The surface that the binder covers is a largely greasy patch on the target, a KH type-2 domain-containing protein. Aromatic side chains from its helices sit beside a strand and loops that carry polar and charged groups. KH domains are best known for binding single-stranded nucleic acids. Everything said here about structure and binding is inferred by computation; none of it is observed in an experiment.

Target, KH type-2 domain-containing protein: MFYTIADDLIFYQLLSFVKRYSNFELKLREYFYNKTEGIYPELIIIIDQFIFFFIKSENYFNSKKHIYSIRRDLANKKVLIIRFEKILINLLFSFFPDVYIHDIKIDFNNNSIKKEISIYFLFIEERGIAIGRNGAYIKAVNKLFENYIIFENKHVPLEIKCKVIV

Starting binder, an 87-residue minibinder: MIEEYLGMTKEEIEKKLSKEFDKVIEEFKKELKTIEEVDKFMAFLKDEIQSLWLAGIFTPEQKFLKLVLTVLLRRLVDYKKELKKKQ

Predicted structure:
């Protein structure tokens, strides 16, 4: 089981988002455009207490300028601006912009059909930030992958776990 | 360098690489004497590791480079802890 190329290719697979918009999400889309003075999100996903606005990379920093104003207007939800990425590794980094990711590994559990993606942090404090209060953020990210993301026209069972390198 | 690691498990590679880095780390300790200097070099390594992931880790050489950088960064974390104890 030496470093085979096939084991790491999953990180560079293309993914697609499967999402149908509700009327509320269409209103959020227009709200965001007006608030950011001309930026439409590529995608909006609401999971649990989180609102994810997915923004093309070229518009990411211009959108982020407005984050505190948007959070003030939408105070009953936790608002996130995430880069819209179609390559798995890029998307994984986009979900955790405020913490250094030290390593990412694919772990196979013989008793599970799910692929486990383990994200390793250098410090327990960084892991704490990544999973969010009571693990709510990583749970929402996993729901997002389960409900809205497909790989090459099929759902791939996967679970993202956050760990501290020992 | 990489041929010498063929046929080894991940754990075996990490152990051998860590031993090889004992000598390398001692050379870094001569150059990086303050916590600030260590932090600056660690920040450089973090940027290099992220850039490698985003550019693509496809070849055995790229995979080996990622392993080397992650081990080096881990050893510098340990060295930083040593410096904190010595002040």
């Amino acid at each position: 089981m030496f470093y085979t190329i096939a084991d790491d290719l999953i990180f560079y697979q293309l993914l697609s988002f499967v999402k149908r918009y509700s009327n509320f999400e269409l209103k959020l889309r227009e709200y965001f455009y007006n608030k950011t003075e001309g930026i439409y999100p590529e995608l909006i996903i609401i999971i649990d207490q989180f609102i994810f606005f997915f923004i093309k990379s070229e518009n990411y920093f211009n959108s982020k300028k407005h984050i505190y104003s948007i959070r003030r207007d939408l105070a009953n939800k936790k608002v996130l601006i995430i880069r819209f990425e179609k390559i798995l590794i890029n998307l994984l980094f986009s979900f955790f912009p405020d913490v250094y990711i030290h390593d990412i590994k694919i772990d196979f559990n013989n008793n599970s059909i799910k692929k486990e993606i383990s994200i390793y942090f250098l410090f327990i404090e960084e892991r704490g930030i990544a999973i969010g209060r009571n693990g709510a953020y990583i749970k929402a990210v996993n729901k997002l992958f389960e409900n809205y993301i497909i790989f090459e026209n099929k759902h791939v069972p996967l679970e993202i776990k956050c760990k501290v390198i020992v | 360098m990489i041929e010498e690691y063929l046929g080894m498990t991940k754990e075996e590679i990490e152990k051998k690489l860590s031993k090889e880095f004992d000598k390398v780390i001692e050379e870094f300790k001569k150059e990086l004497k303050t916590i600030e200097e260590v932090d600056k070099f660690m920040a450089f390594l973090k940027d290099e590791i992220q850039s490698l992931w985003l550019a693509g880790i496809f070849t055995p050489e790229q995979k080996f480079l990622k392993l080397v950088l992650t081990v080096l960064l881990r050893r510098l974390v340990d060295y930083k802890k040593e410096l904190k104890k010595k002040q």

On the target, the helices contribute F11, Y12, I89, N90 and F93, the strand runs through H102, D103, I104 and K105, and the loops add Y100, L122, F123, I165 and V166. The binder meets this surface with three helices. In helix 2, W53 packs against target F11, I89, F93 and I104, while L54 and Q50 lie against F93 and K46 lies on Y100. In helix 3, K63 forms a salt bridge with target D8, K66 forms one with D103, T70 touches H102, L73 fills the space between Y100, H102 and L122, and V77 reaches L122 and F123. Helix 1 sits at the edge, with K10 near target K105 and I13 on F2.

Trial 1 makes the substitution Q50L in binder helix 2. It underperforms the parent sequence in silico by a wide margin, so Q50 stays. In the parent, Q50 packs on target F93; with leucine, the model settles on no reliable placement of the binder. Leucine would normally be a reasonable neighbor for a phenylalanine, so the contacts do not explain the size of the loss.

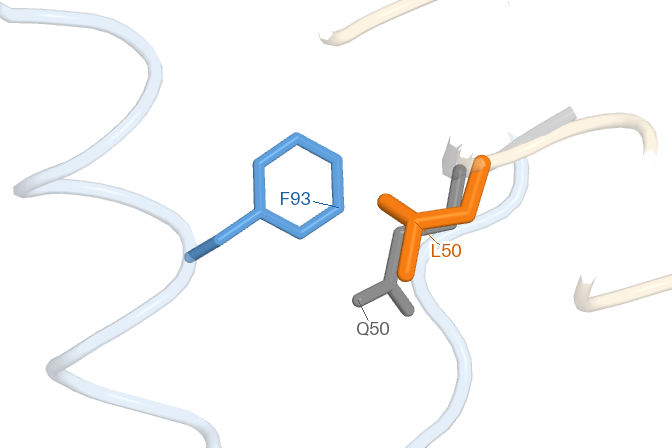
Q50L in close-up beside target F93, with the old side chain in gray, the new one in orange and the target's residues in blue. These views use one predicted model apiece and draw its polar contacts as dashes; the discussion ignores those that don't recur across predictions.

Trial 2 makes the substitution K46E, also in helix 2. The variant is far less likely to bind, by the model, and the parent sequence is kept. K46 lies along the ring of target Y100, and with glutamate there is again no dependable placement to read contacts from. A likely reason is that glutamate is shorter and negatively charged, and so a poorer partner for the ring than lysine's long carbon chain.

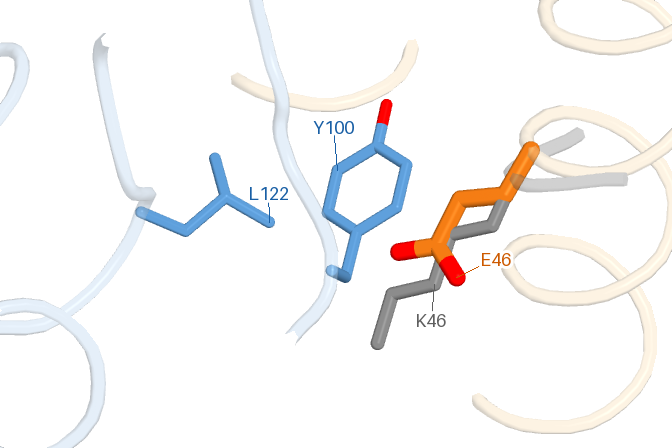
K46E in close-up near target Y100 and L122, with the variant laid onto the earlier design's pose.

Trial 3 combines L6F/K46E/L54Q/K63R, spanning the loop before helix 1, helix 2 and the start of helix 3. The predicted effect is strongly negative, and the parent sequence is unchanged. L6 has no steady contact with the target, but L54 packs on N90 and F93, and K63 touches Y3, bonds through its side chain to the backbone of T4 and pairs with D8. The variant has no trustworthy pose. K46E already fails alone in trial 2, so it may account for much of this loss, and the other three substitutions cannot be judged here.

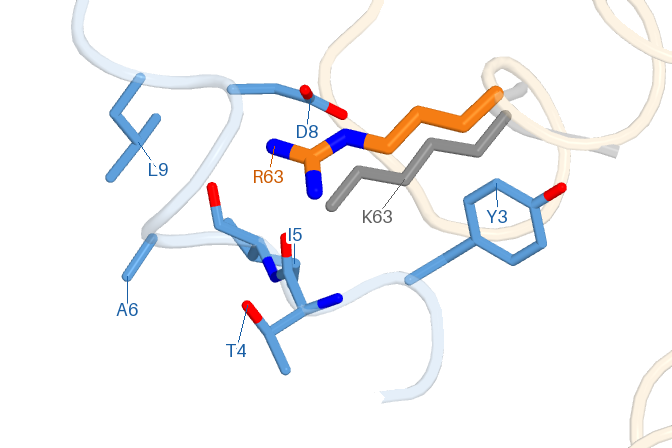
K63R in close-up with target Y3, T4 and D8 among the residues drawn, the variant laid onto the earlier design's pose.

Trial 4 makes the substitution E14Q in helix 1. It performs about level with the parent sequence in silico, and E14 is retained. E14 only grazes target K105, and glutamine makes no lasting contact. The glutamate's opposite charge probably counts for little at such a light touch.

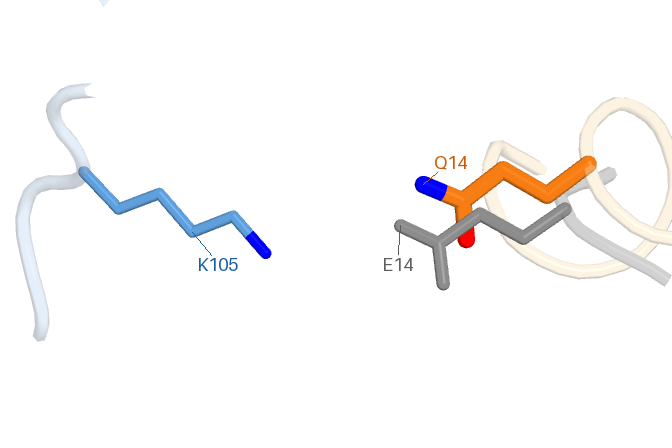
E14Q in close-up beside target K105.

Trial 5 combines I13W/I49W/P60A/K63H, with one substitution in helix 1, one in helix 2 and two in helix 3. It underperforms by a wide margin in silico, and the parent sequence stands. W13 loses the contact with target F2, while W49 gains packing on Y100. H63 still touches Y3 but no longer pairs with D8 or bonds to the backbone of T4. The whole binder shifts, and W53, L54 and F58 lose their contacts with F11, N90 and Y12. The bulk of two added tryptophans may force that shift, though the trial does not separate them from the other changes.

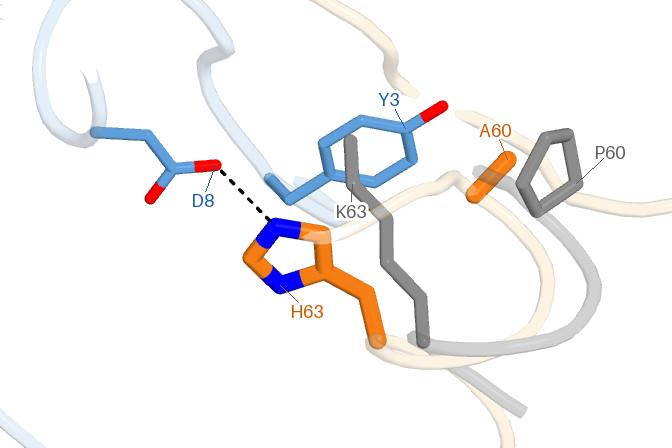
K63H and P60A in close-up near target Y3 and D8, with the old binder laid onto the new pose.

Trial 6 makes the substitution L67E in helix 3. The predicted effect is neutral, and L67 remains. The leucine has only a faint contact with target Y3, and the glutamate comes near D103, which carries the same charge. With so little contact to lose, the change seems to cost little, and the repulsion is presumably weak.

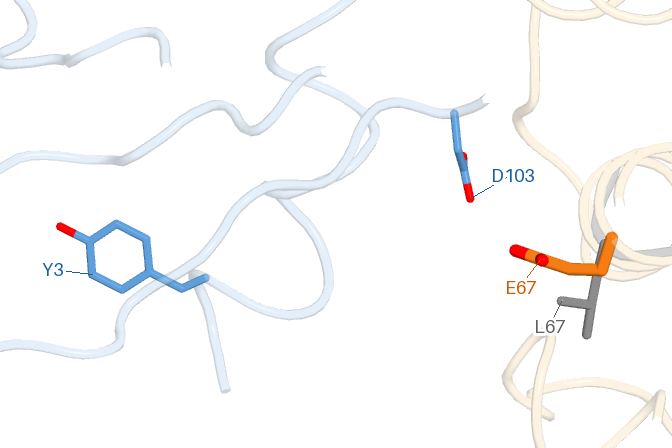
L67E in close-up between target Y3 and D103.

Trial 7 makes the substitution T70Q, one turn further along helix 3. The variant is more likely to bind, by the model, and becomes the parent sequence. T70 merely packs on target H102. Q70 keeps that packing and adds side-chain hydrogen bonds to the backbone of H102 and to D103, while L73 gives up its contact with H102. The longer side chain with its polar amide probably suits this polar stretch of strand better than threonine does.

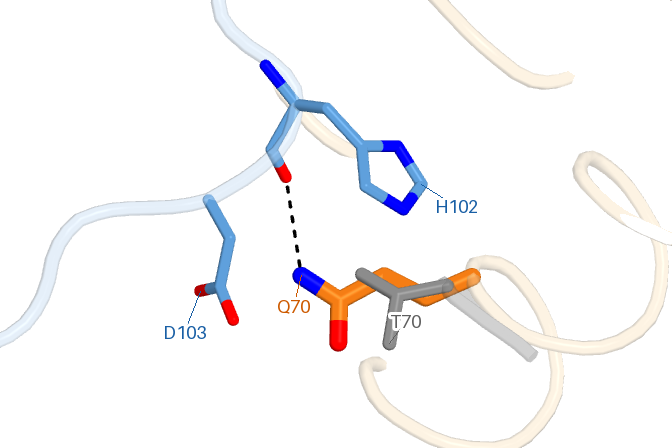
T70Q in close-up at target H102 and D103.

Trial 8 makes the substitution L6A in the loop before helix 1. It neither outperforms nor underperforms the parent sequence, which keeps L6. Neither side chain holds a steady contact with the target, which fits the lack of effect.

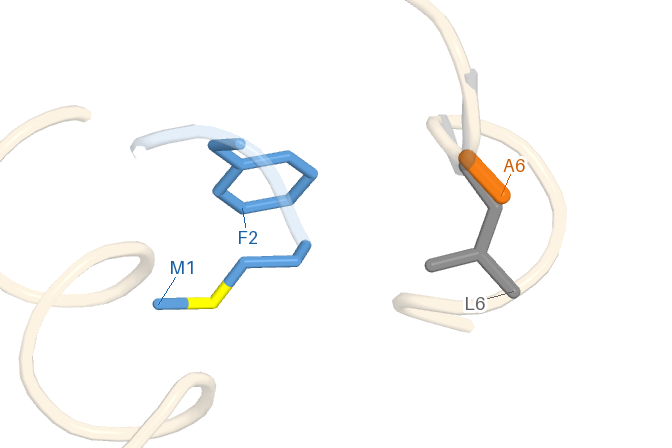
L6A in close-up near target M1 and F2.

Trial 9 combines L6E/I13V/D22P/I57E, two of them in helix 1 and one in each of two loops. By the model, the variant is about as likely to bind as the parent sequence, which is not replaced. V13 still packs on target F2, E6 just reaches M1, and P22 is away from the target, as D22 was. At position 57, the backbone hydrogen bond to Y12 disappears and the glutamate sits near D8, a like charge. Elsewhere L73 regains packing on H102 and R74 forms a hydrogen bond with it, which may offset the loss.

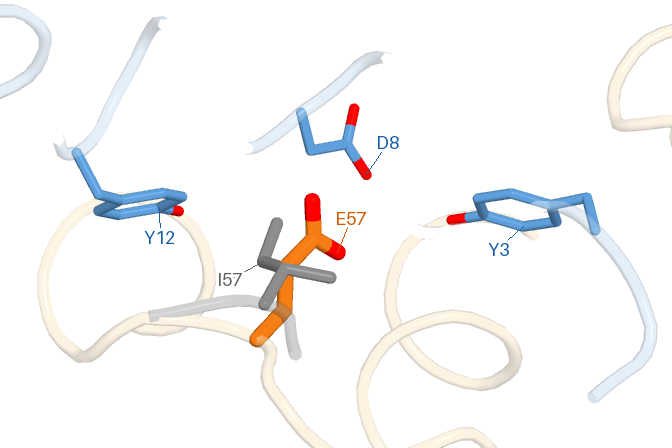
I57E in close-up with target Y3, D8 and Y12.

Trial 10 combines I13F/I49Q/F58L/Q70M, touching all three helices and the loop between helices 2 and 3. The predicted effect is negative, and the parent sequence holds. F13 loses target F2, L58 gives up its packing on Y12 for a slight touch on Y3, and Q49 packs on Y100. M70 packs on H102 and D103 but has none of glutamine's hydrogen bonds. The pose also moves, and L73 loses L122. Methionine's inability to satisfy the polar strand is a plausible contributor, but four changes arrive together.

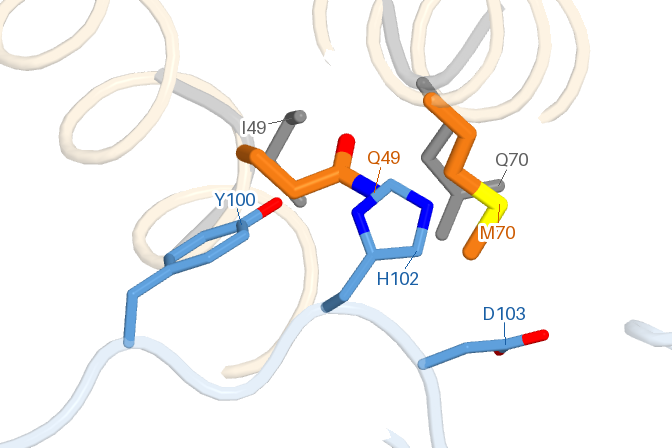
Q70M and I49Q in close-up around target Y100, H102 and D103.

Trial 11 combines K46M/F58L/K63R/K80Y, in helix 2, the following loop and both ends of helix 3. It outperforms in silico, and all four substitutions pass into the parent sequence. M46 keeps the packing on target Y100, and Y80 gains packing on F123. There are losses too: L58 leaves Y12, R63 only brushes T4 where K63 had paired with D8, and I13 leaves F2. Meanwhile E11 forms a salt bridge with K105, the backbone of G56 bonds to Y12, and I57 packs on Y12. The new aromatic contact at F123 may help, but no single substitution can be credited.

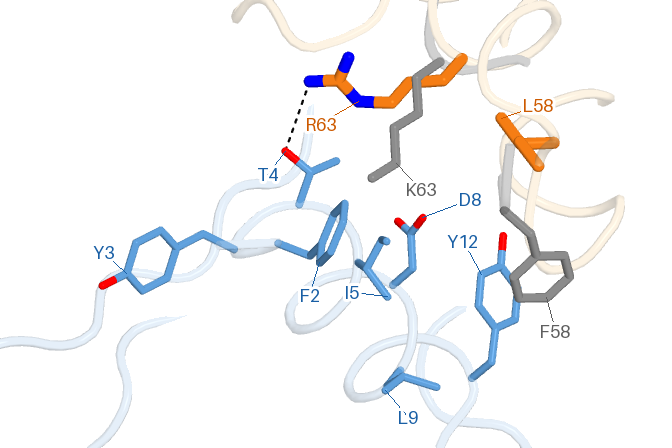
K63R and F58L in close-up with target Y3, T4, D8 and Y12 among the residues drawn.

Trial 12 combines G56I/L73Q/R74F/Y80L, one in the loop and three in helix 3. The variant is far less likely to bind, by the model, and the parent sequence is retained. All four positions lose their contacts: G56 with target Y12, L73 with Y100, H102 and L122, R74 with I165 and the backbone of V166, and Y80 with F123. The binder shifts as well. Polar glutamine is probably a poor replacement for leucine in a greasy pocket, though its share of the damage is unknown.

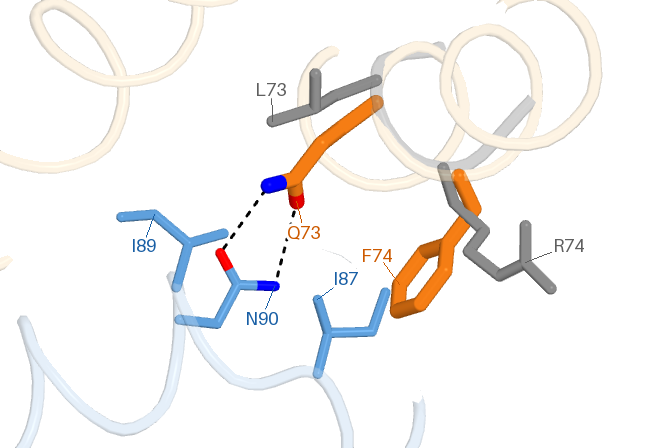
L73Q and R74F in close-up with target I87, I89 and N90, the old binder laid onto the new pose.

Trial 13 combines S18K/K30R/S51A/I57D. It underperforms in silico, and the parent sequence is kept. Positions 18, 30 and 51 make no steady contact with the target before or after. I57 packs on Y12, and D57 does not; the G56 backbone bond to Y12 and the R74 bond to the backbone of V166 also vanish. A small charged side chain likely suits the tyrosine less than isoleucine. The neutral I57E of trial 9 is consistent with this, since I57 had no such packing to lose in that parent.

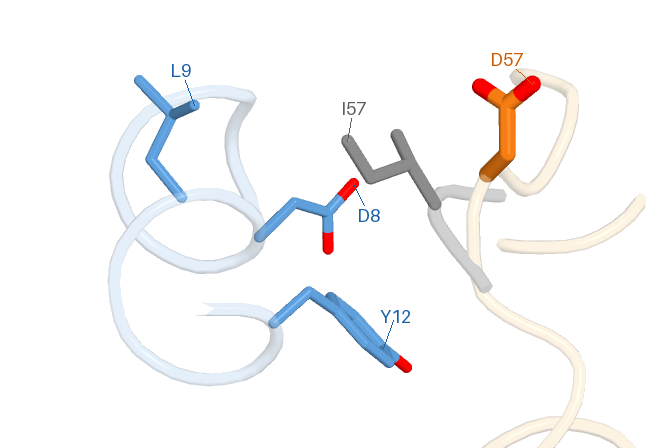
I57D in close-up near target D8, L9 and Y12.

Trial 14 combines K10I/E11A/L52E/Q70N, across all three helices. The predicted effect is strongly negative, and none of the four is adopted. In the parent, K10 pairs with target D103 and E11 with K105; I10 only packs on D103, and A11 touches nothing. N70 keeps hydrogen bonds to H102 and adds one to Y100 but loses D103. The pose shifts, and W53 loses F11 and its backbone bond to Y12. Losing two charge pairs at once is a plausible reason, not an isolated one.

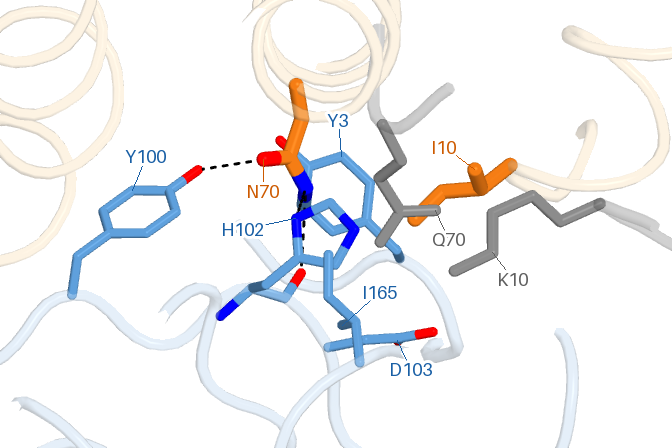
Q70N and K10I in close-up with target Y100, H102 and D103 among the residues drawn.

Trial 15 combines W53M/L54P/Q70L/K81H, two in helix 2 and two in helix 3. It underperforms by a wide margin in silico, and the parent sequence stays. W53 packs on target F11, I89, F93, D103 and I104, L54 on N90 and F93, and K81 on F123; their replacements hold none of these. L70 barely meets Y12, and the binder lands in a different pose. Proline tends to break helices, so L54P may be especially disruptive, but the trial cannot confirm it.

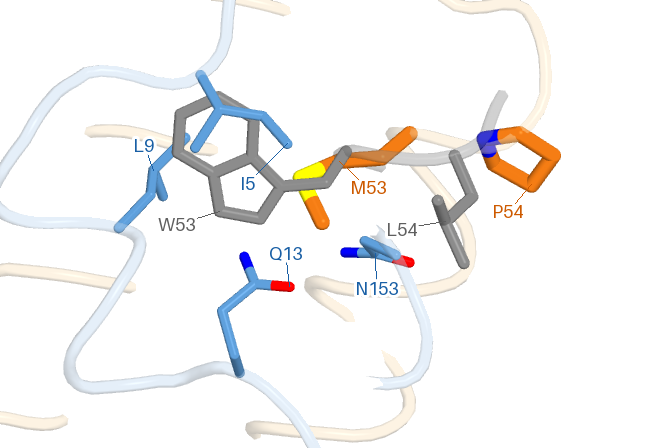
W53M and L54P in close-up with target I5, L9, Q13 and N153, the old binder laid onto the new pose.

The best design overall is the one that emerges from trial 11. It differs from the start by K46M/F58L/K63R/T70Q/K80Y and is predicted to be far more likely to bind than the starting sequence.

Final binder: MIEEYLGMTKEEIEKKLSKEFDKVIEEFKKELKTIEEVDKFMAFLMDEIQSLWLAGILTPEQRFLKLVLQVLLRRLVDYYKELKKKQ

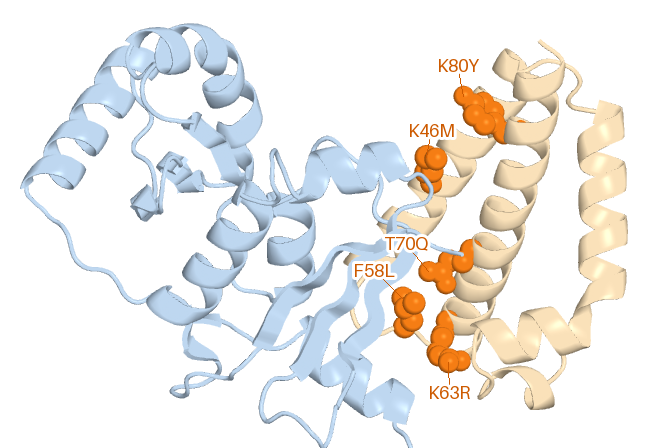
The whole final complex, with the target in pale blue, the binder in pale orange and the side chains that differ from the start shown as orange spheres.

The predictions favor a binder that fills this target's greasy patch from helix 2. A large aromatic at position 53 covers F11, I89, F93 and I104, and leucine at 54 adds N90 and F93; both positions fail when changed, though only in combinations. Q50 should stay, since leucine fails there alone. Position 46 wants a long side chain without negative charge to lie on Y100: glutamate fails alone, while methionine belongs to a successful set.

Against the strand, glutamine at 70 is the best supported choice, as it improves the prediction by itself. Methionine, asparagine and leucine there appear only in losing sets. K10 and E11 are worth keeping for their opposite charges to D103 and K105. Further along helix 3, leucine at 73 and an aromatic at 80 suit the surface around L122 and F123, with less certainty because those changes came in groups. Near Y12, a greasy residue at 57 looks safer than an acidic one once it packs there.

Positions 6, 14 and 67 tolerate the single changes tried. The main things to avoid are negative charge against Y100, polar replacements in the greasy center, and bulky or helix-breaking changes that could shift the whole binder.